A phenylalanine on a loop of the target, a bacterial TipAS antibiotic-recognition domain-containing protein, offers its ring to a cluster of side chains from the starting nanobody's CDR2. Charged and polar residues on a nearby helix meet CDR1 and CDR3.

Target sequence: MNEEILNKGYSASLEFGENFHKPIIDIVAELYPYIPDDEKNSIADYIGQTRDAIENFFYDKYDYKNEKANKELQHQGKQWIEKKYCWMNSENINRAAVQGMYYAWHS

Starting nanobody: EVQLVESGGGLVQPGRSLTLSCAASGFIRSIRVYGWYRQAPGKQRELVAAIAGGFTDYADSVKGRFTISRDNAKNSIYLQMNSLRPEDTALYYCAALSYALGVLYWGQGTQVTVSS

The predicted pose of the binder on its target:
Amino acid sequence: MNEEILNKGYSASLEFGENFHKPIIDIVAELYPYIPDDEKNSIADYIGQTRDAIENFFYDKYDYKNEKANKELQHQGKQWIEKKYCWMNSENINRAAVQGMYYAWHS
Amino acid sequence: EVQLVESGGGLVQPGRSLTLSCAASGFIRSIRVYGWYRQAPGKQRELVAAIAGGFTDYADSVKGRFTISRDNAKNSIYLQMNSLRPEDTALYYCAALSYALGVLYWGQGTQVTVSS
């Protein structure tokens, strides 16, 4: 899969506003209308799985009683994301970790 | 599988308030986004409000009047509807959403009727 497409699609999927409740397949189709439909589906599925995996990482490890551990978790999470998703740029790694901590806190 | 059961609908006078509840059960751990949709007679089903963690979004027609909230301990999603208008009359649906696919699961709906 093309790294530029993955990064743009992933970034758009994290945005609030018009994209907040929009399915990732629709976001991909809007950004890249001319790629084949089976490719759009594969990209959307992969981005969705990536969001689920990252959010579950933070959800499983977050400890609302330990702010110090949570600051370490955010750093450890960024390192984990970087190793697992080598295509992901640093802006997306940072956004993913910040949002992952936020969703875990609000769980 | 996820089950969504709405309650709290009814007949109310304009200007009054009503709270809708949605009980979620089953494999709900992976569900991050919930929403309330409505379908008025002769109209398409429309998103009213959505919630993911602490982030919420609302249809313009209900901003400032409706509030979506979530109780993770009870696995319940609420829609507080204040200052109800006749145009809010609709069948209201709770929905569980997927990032990839949009709405994965629908509730059966609860009727809200706002009339004198």
């Amino acid at each position: 899969m093309n790294e530029e497409i993955l990064n743009k699609g992933y970034s758009a999927s994290l945005e609030f506003g018009e994209n907040f409740h929009k399915p990732i397949i629709d976001i991909v189709a809007e950004l890249y209308p001319y790629i084949p439909d089976d490719e759009k589906n594969s990209i959307a599925d992969y981005i969705g799985q990536t969001r689920d995996a990252i959010e579950n990482f933070f959800y499983d490890k977050y400890d609302y009683k330990n702010e110090k551990a949570n600051k370490e978790l955010q750093h450890q999470g960024k390192q984990w994301i970087e190793k697992k998703y080598c295509w992901m740029n640093s802006e997306n790694i940072n956004r993913a970790a910040v949002q992952g901590m936020y969703y875990a806190w609000h769980s | 599988e996820v089950q969504l059961v709405e309650s709290g609908g009814g007949l109310v006078q304009p200007g009054r308030s009503l709270t809708l509840s949605c009980a979620a059960s089953g494999f709900i751990r992976s569900i991050r986004v919930y929403g309330w949709y409505r379908q008025a007679p002769g109209k398409q089903r429309e998103l009213v409000a959505a919630i993911a963690g602490g982030f919420t979004d609302y249809a313009d027609s209900v901003k400032g009047r409706f509030t979506i909230s979530r109780d993770n301990a009870k696995n319940s999603i609420y829609l507080q509807m204040n200052s109800l208008r006749p145009e809010d009359t609709a069948l209201y649906y709770c929905a569980a959403l997927s990032y990839a696919l949009g709405v994965l699961y629908w509730g059966q709906g609860t009727q809200v009727t706002v009339s004198s």

All structures and binding changes here are computed by a model rather than measured. Residues are numbered sequentially along each chain, not by an antibody scheme, and each step modifies the running best.

## Step 1: I51M+F55L

In the binder's CDR2, Ile51 grazes target Phe20, while Phe55 rests against target Phe16, Phe20, Tyr102 and Tyr103. What does I51M+F55L do?

Computed binding goes up, and both substitutions enter the running best. Met51 still only grazes Phe20. Leu55 keeps the aromatic partners except Tyr103, and binder Leu47 leaves target His21. A smaller hydrophobic side chain may fit better among these rings, though either substitution could be responsible.

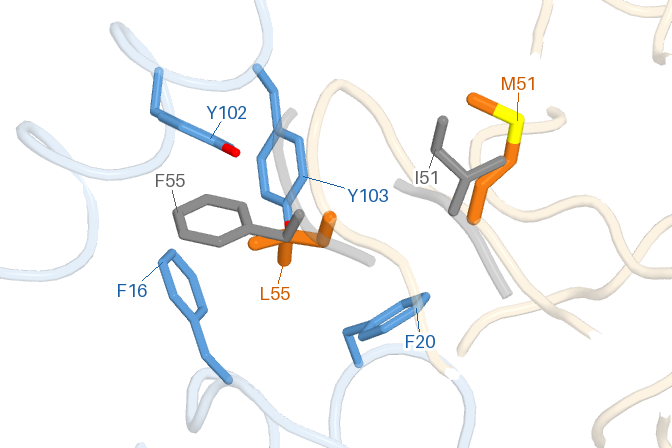
I51M+F55L, with old side chains in gray, new ones in orange, and target Phe16, Phe20, Tyr102 and Tyr103 in blue. Throughout, dashed lines are the polar contacts of just the one model drawn; only those that persist from model to model count as bonds in the text.

## Step 2: Y99I+L101I

Binder Tyr99, in CDR3, lies against target Ile24, Arg51 and Glu55, hydrogen bonding to the last two and, backbone to backbone, to Ile24. Binder Leu101 leans on target Ile25. How does Y99I+L101I fare?

The pair is predicted to be severely damaging, and the model cannot place the binder reliably. Isoleucine lacks tyrosine's ring and hydroxyl, a plausible cause, although branching close to the backbone at 101 could also contribute.

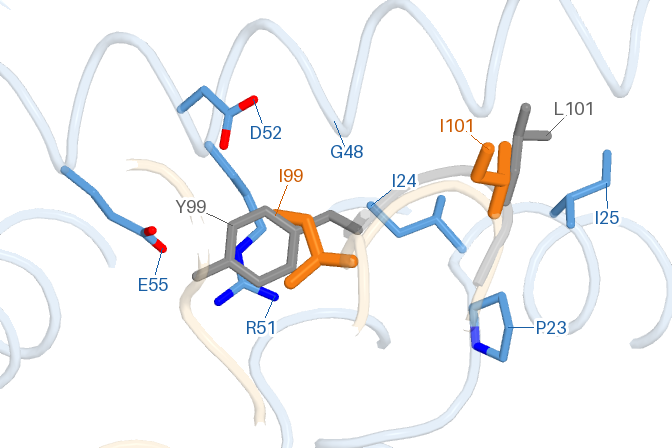
Y99I+L101I beside target Ile24, Ile25, Arg51 and Glu55.

## Step 3: A52R

Binder Ala52, in CDR2, sits against target Phe20. What follows from A52R?

Computed binding drops sharply. Arg52 touches Phe20 and reaches target Tyr103, but binder Ala50 loses Phe20 and binder Asp57 loses its packing against target His21. The long, charged side chain probably pushes its neighbours off the target loop.

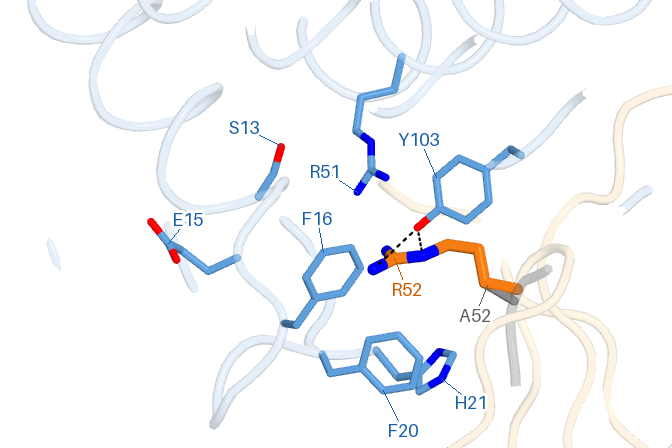
A52R with target Phe16, Phe20, His21 and Tyr103.

## Step 4: R32Y+M51F

Binder Arg32, in CDR1, forms a salt bridge with target Glu55 and a hydrogen bond to target Asn56. Binder Met51 brushes target Phe20. What is the effect of R32Y+M51F?

This variant is expected to be a much weaker binder, and no dependable pose emerges. Tyrosine cannot supply a positive charge for Glu55, and a rigid ring at 51 may disturb the nanobody's own packing.

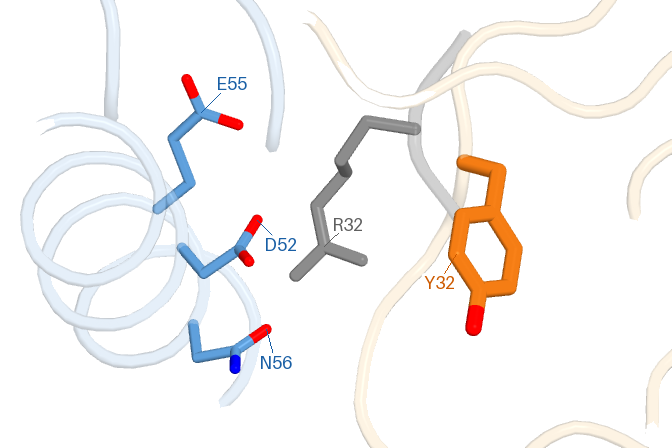
R32Y laid onto the earlier design's pose, near target Asp52, Glu55 and Asn56.

## Step 5: Y99F+A100R

Binder Tyr99 hydrogen bonds to target Arg51 and Glu55, and the backbone of its neighbour Ala100 bonds to that of target Ile24 and Ile25. How does the complex respond to Y99F+A100R?

The substitutions are predicted to destabilize it greatly, leaving the new contacts uncertain. Phenylalanine keeps the ring but drops the hydroxyl, while arginine adds bulk where the backbones meet. Either could explain the loss.

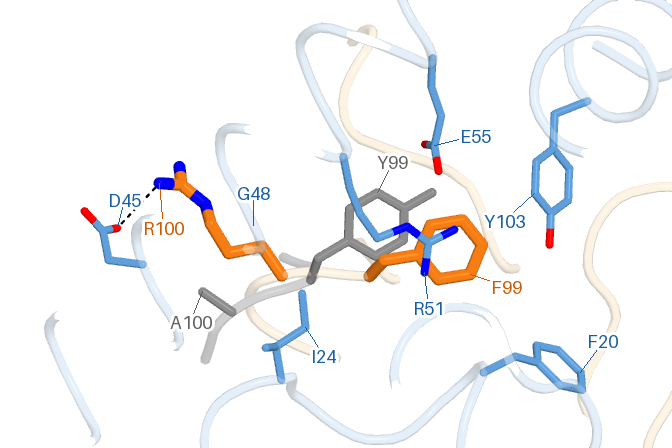
Y99F+A100R among target Ile24, Asp45, Arg51 and Glu55.

## Step 6: L55Y+Y99L

Binder Leu55 nestles against target Phe16, Phe20 and Tyr102, and binder Tyr99 against target Ile24, Arg51 and Glu55. What happens when L55Y+Y99L swaps their side chains?

Computed binding falls steeply, without a trustworthy pose. Leucine at 99 cannot hydrogen bond through its side chain, and tyrosine at 55 may crowd the aromatic patch.

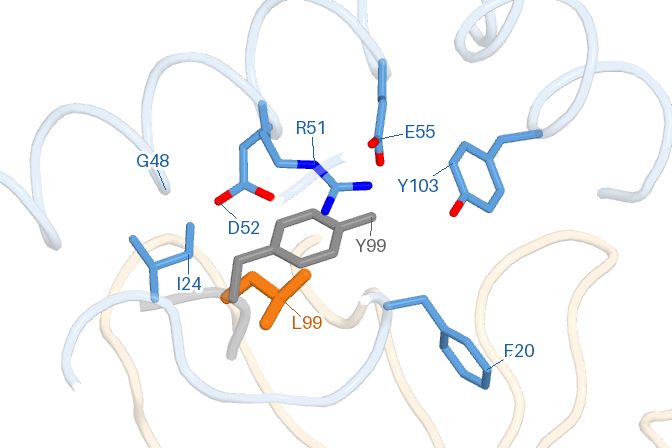
Y99L superposed on the earlier pose, with target Ile24, Arg51 and Glu55.

## Step 7: A100S

Binder Ala100 holds target Ile24 and Ile25 through backbone hydrogen bonds. What does adding a hydroxyl with A100S do?

It is predicted to be highly damaging, and the binder's placement becomes unclear. Serine has the same backbone groups, so the contacts do not explain this. Burying an unpaired hydroxyl or altering the shape of CDR3 are possibilities.

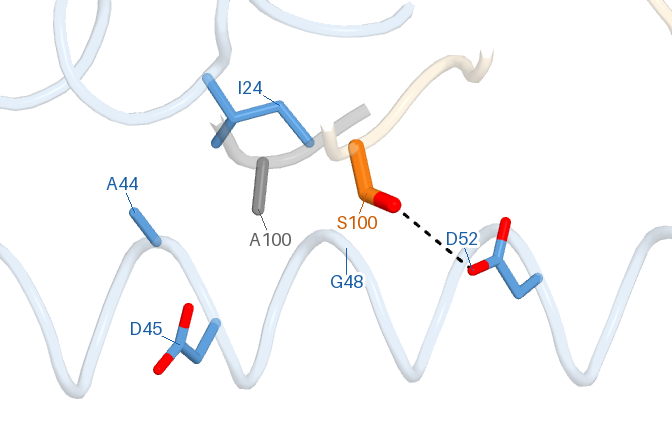
A100S near target Ile24, Ala44, Asp45 and Gly48.

## Step 8: L101A

Binder Leu101, in CDR3, makes a hydrophobic contact with target Ile25. How does L101A compare with the running best?

A far weaker binder is expected. Ala101 has no consistent contact with the target, which suggests that this particular design relies on leucine's reach to steady CDR3.

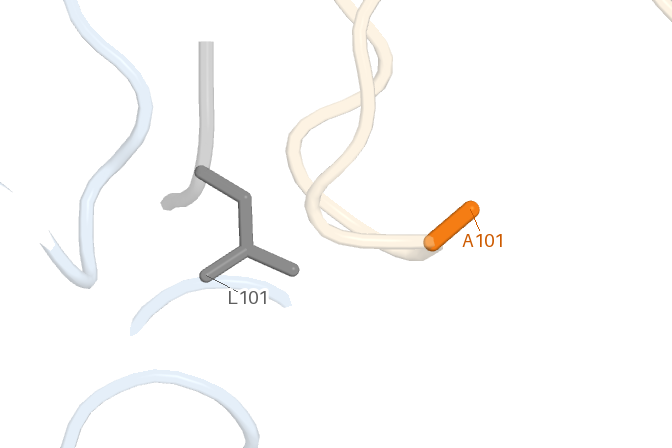
L101A, with the old binder laid onto the new pose and no target residue close enough to draw.

## Step 9: R32N+A50Q

Binder Arg32 engages target Glu55 and Asn56, while Ala50 in CDR2 tucks against target Phe20 and His21. Where does R32N+A50Q lead?

Computed binding goes down a long way, and the model settles on no clear arrangement. Asparagine is short and uncharged, so it cannot form the salt bridge, and glutamine may be too large for alanine's space.

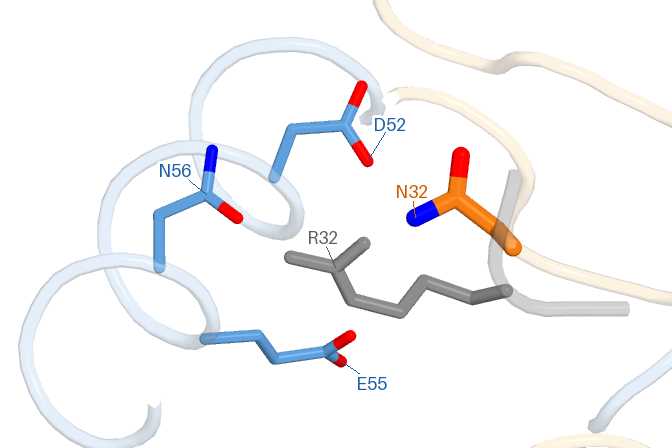
R32N placed on the earlier pose, beside target Asp52, Glu55 and Asn56.

## Step 10: R32K+Y99H

Binder Arg32 and Tyr99 share target Glu55, through a salt bridge and a hydrogen bond respectively. What comes of R32K+Y99H?

Strong destabilization of the complex is predicted. Lys32 keeps the hydrogen bond to target Asn56 but loses the salt bridge. His99 retains tyrosine's contacts except the hydrogen bond to target Arg51. On the target loop, His21 trades binder Val33 for Leu47, and Phe20 loses binder Ala50. Reach and geometry appear to matter beyond simply having a charge and a ring.

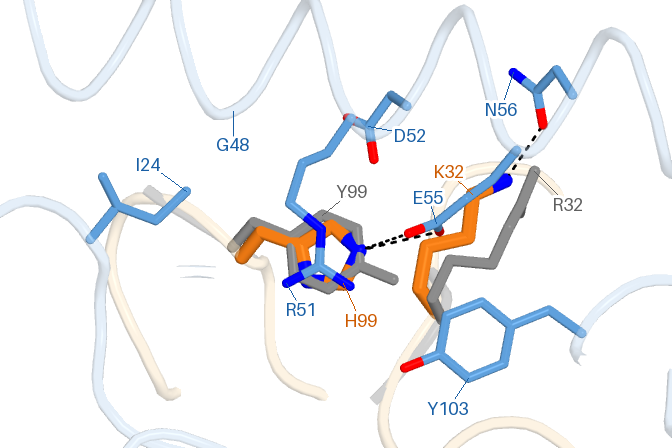
R32K+Y99H with target Ile24, Arg51, Glu55 and Asn56.

## Step 11: R32S+M51F

Binder Arg32 reaches target Glu55 and Asn56, whereas binder Met51 hardly meets target Phe20. What does R32S+M51F give?

The result is expected to be a much weaker binder, with no reliable geometry. Losing the salt bridge is a likely cause, but Phe51 is present here as in step 4 and could share the blame.

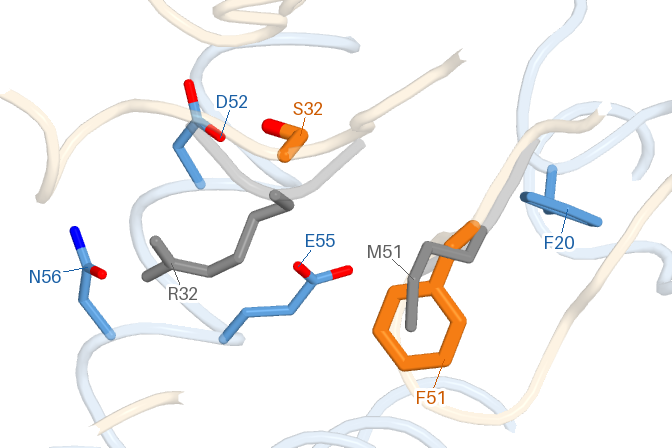
R32S+M51F overlaid on the earlier pose, with target Phe20, Glu55 and Asn56.

## Step 12: A50S+G54I

In CDR2, Ala50 contacts target Phe20 and His21, and Gly54 skims target Tyr102 and His106. How does A50S+G54I turn out?

It is predicted to be very damaging, and its contacts cannot be assigned with confidence. Serine brings polarity against a ring, while isoleucine may resist a turn that glycine makes easily.

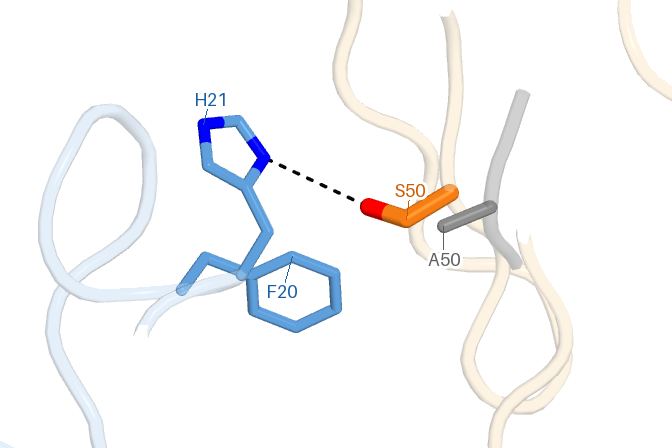
A50S next to target Phe20 and His21.

## Step 13: R32H+L55V

Binder Arg32 pairs with target Glu55, and binder Leu55 touches target Phe16, Phe20 and Tyr102. Which way does R32H+L55V move computed binding?

It goes down heavily, and the pose is uncertain. Histidine is shorter than arginine and mostly neutral, and valine is shorter than leucine, so either may fail to reach its partners.

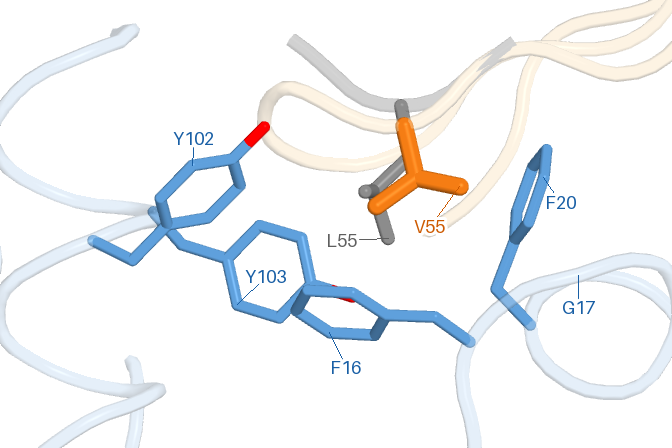
L55V set on the earlier pose, among target Phe16, Phe20, Tyr102 and Tyr103.

## Step 14: A52Y+A100R

Binder Ala52 meets target Phe20, and binder Ala100 follows the backbone of target Ile24 and Ile25. What happens with A52Y+A100R?

The pair is predicted to destabilize the complex severely, and no convincing placement is found. Crowding at either alanine's position is plausible and would agree with steps 3 and 5.

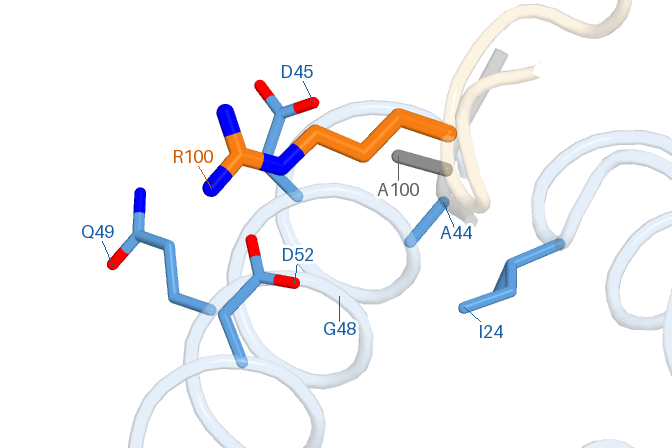
A100R near target Ile24, Asp45, Gln49 and Asp52.

## Step 15: R29I+Y99D

Binder Arg29, in CDR1, forms a salt bridge with target Asp60, while binder Tyr99 bonds to target Arg51 and Glu55. What does R29I+Y99D do?

Computed binding plunges, leaving no pose firm enough to interpret. The binder loses a positive charge and gains a negative one opposite an acidic helix, which probably weakens the attraction.

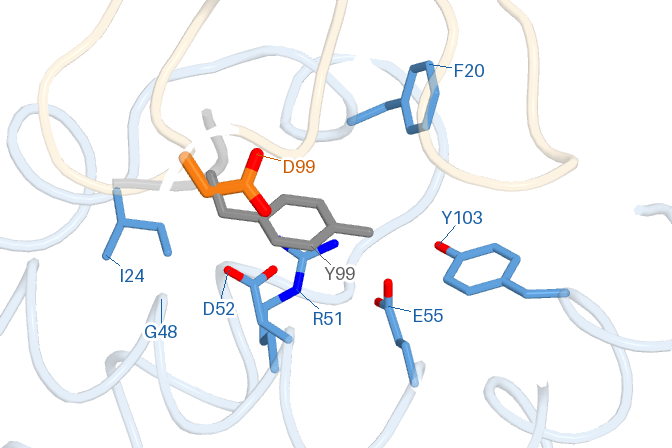
Y99D among target Ile24, Arg51, Asp52 and Glu55.

## Step 16: G54H

Binder Gly54 lies at the edge of contact with target Tyr102 and His106. How does G54H fare?

This is expected to be a far weaker binder. Yet His54 lies against target His106 and Ser107 and hydrogen bonds to the His106 backbone. Binder Tyr99 gains target Asp52, and binder Leu47 replaces Val33 against target His21. These contacts do not account for the loss; the CDR2 turn may need glycine's flexibility.

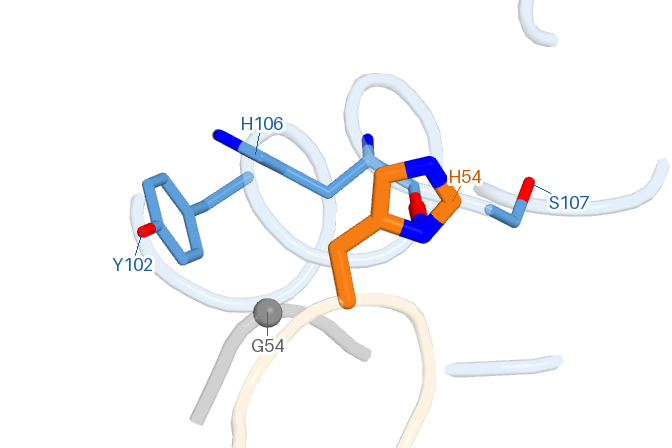
G54H with target Tyr102, His106 and Ser107.

## Step 17: V33I

Binder Val33, in CDR1, rests on target Phe20 and His21. What follows from V33I?

The substitution is predicted to be advantageous and joins the running best. Ile33 keeps His21, which binder Leu47 now touches too, while neither Ile33 nor binder Ala50 packs against Phe20. The extra carbon may fill the space around His21 more snugly.

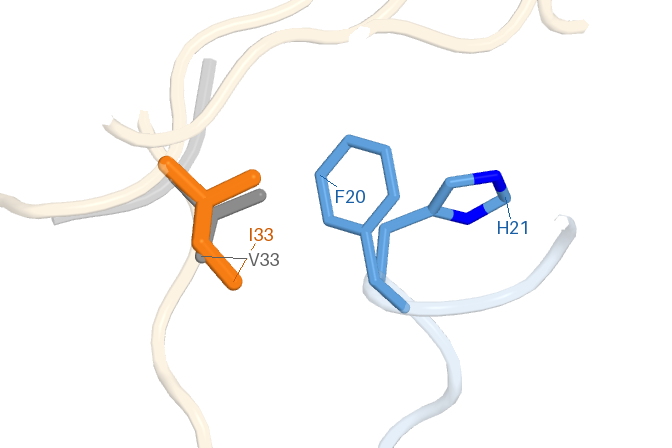
V33I beside target Phe20 and His21.

## Step 18: D57Y+L101A

Binder Asp57, in CDR2, contacts target Glu18, Phe20 and His21, hydrogen bonding to the last. Binder Leu101 leans on target Ile25. What is the effect of D57Y+L101A?

The pair is predicted to stabilize the complex and is carried forward. Tyr57 keeps the packing without the hydrogen bond, and Ala101 only brushes target Pro23 and Ile25. Binder Lys63 gains a salt bridge with Glu18, binder Ala50 shifts from His21 to Phe20, and binder Asn72 loses a hydrogen bond to the backbone of target Ser107.

Given step 8, the likelier source of the gain is replacing an acid near Glu18 with a neutral ring. However, D57Y is not tested alone, and Ile33 is now present too.

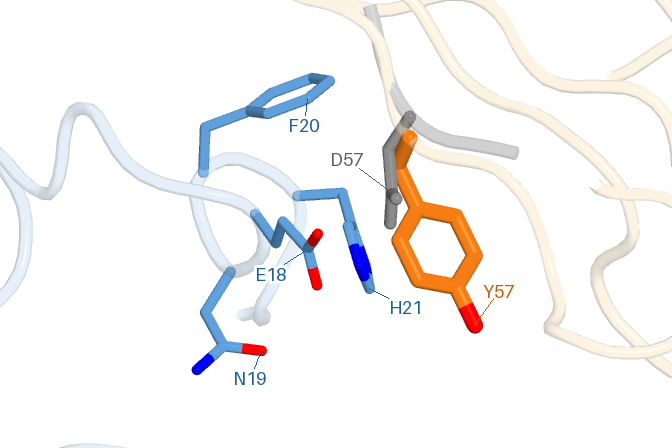
D57Y with target Glu18, Asn19, Phe20 and His21.

## Step 19: M51I+L55F

Binder Met51 grazes target Phe20, and binder Leu55 now sits against target Phe16 and Phe20. What happens when M51I+L55F restores the starting residues?

Computed binding goes down sharply, so the running best stands. Ile51 still grazes Phe20, but Phe55 trades that ring for target Tyr102, and binder Ile33 loses target His21. As in step 1, methionine and leucine together seem to seat CDR2 better.

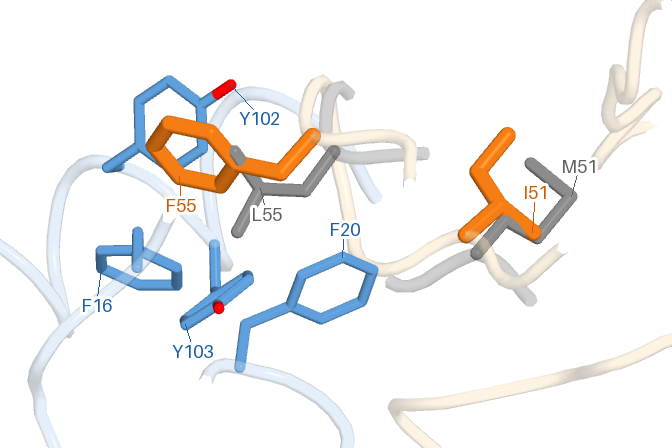
M51I+L55F among target Phe16, Phe20, Tyr102 and Tyr103.

## What the target wants

The overall best comes from step 18 and carries V33I+I51M+F55L+D57Y+L101A. It is expected to be a much stronger binder than the starting nanobody, and its interface is predicted with confidence.

Final sequence: EVQLVESGGGLVQPGRSLTLSCAASGFIRSIRIYGWYRQAPGKQRELVAAMAGGLTYYADSVKGRFTISRDNAKNSIYLQMNSLRPEDTALYYCAALSYAAGVLYWGQGTQVTVSS

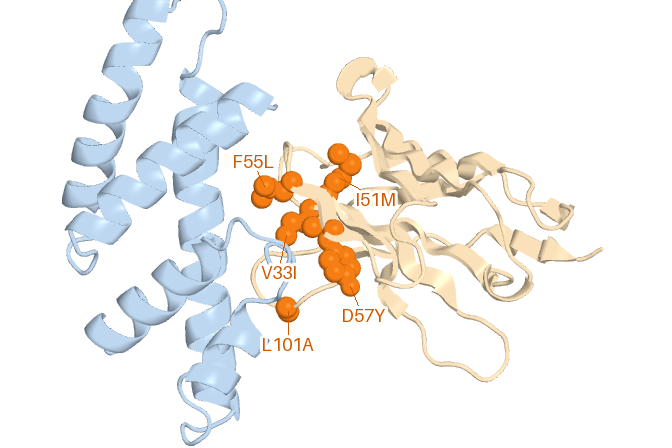
The whole final complex, with the target in pale blue, the binder in pale orange and side chains that differ from the start as orange spheres.

Around target Phe16, Phe20 and His21, the predictions favor closely fitted hydrophobic side chains on the binder: isoleucine at 33, alanines at 50 and 52, and leucine at 55 paired with methionine at 51. Near target Glu18 they favor tyrosine at 57, with binder Lys63 supplying the opposite charge. Alanine at 101 is favored only in the design that also has Ile33 and Tyr57.

Along the charged helix, they favor keeping binder Arg29 for target Asp60, binder Arg32 for target Glu55 and Asn56, and binder Tyr99 for target Arg51 and Glu55, though all of that evidence comes from paired substitutions. Binder Tyr99 and Ala100 also hold the backbone of target Ile24 and Ile25. The predictions argue against bulk at binder positions 52 and 54, polarity at 100, and shortening Leu101 on its own.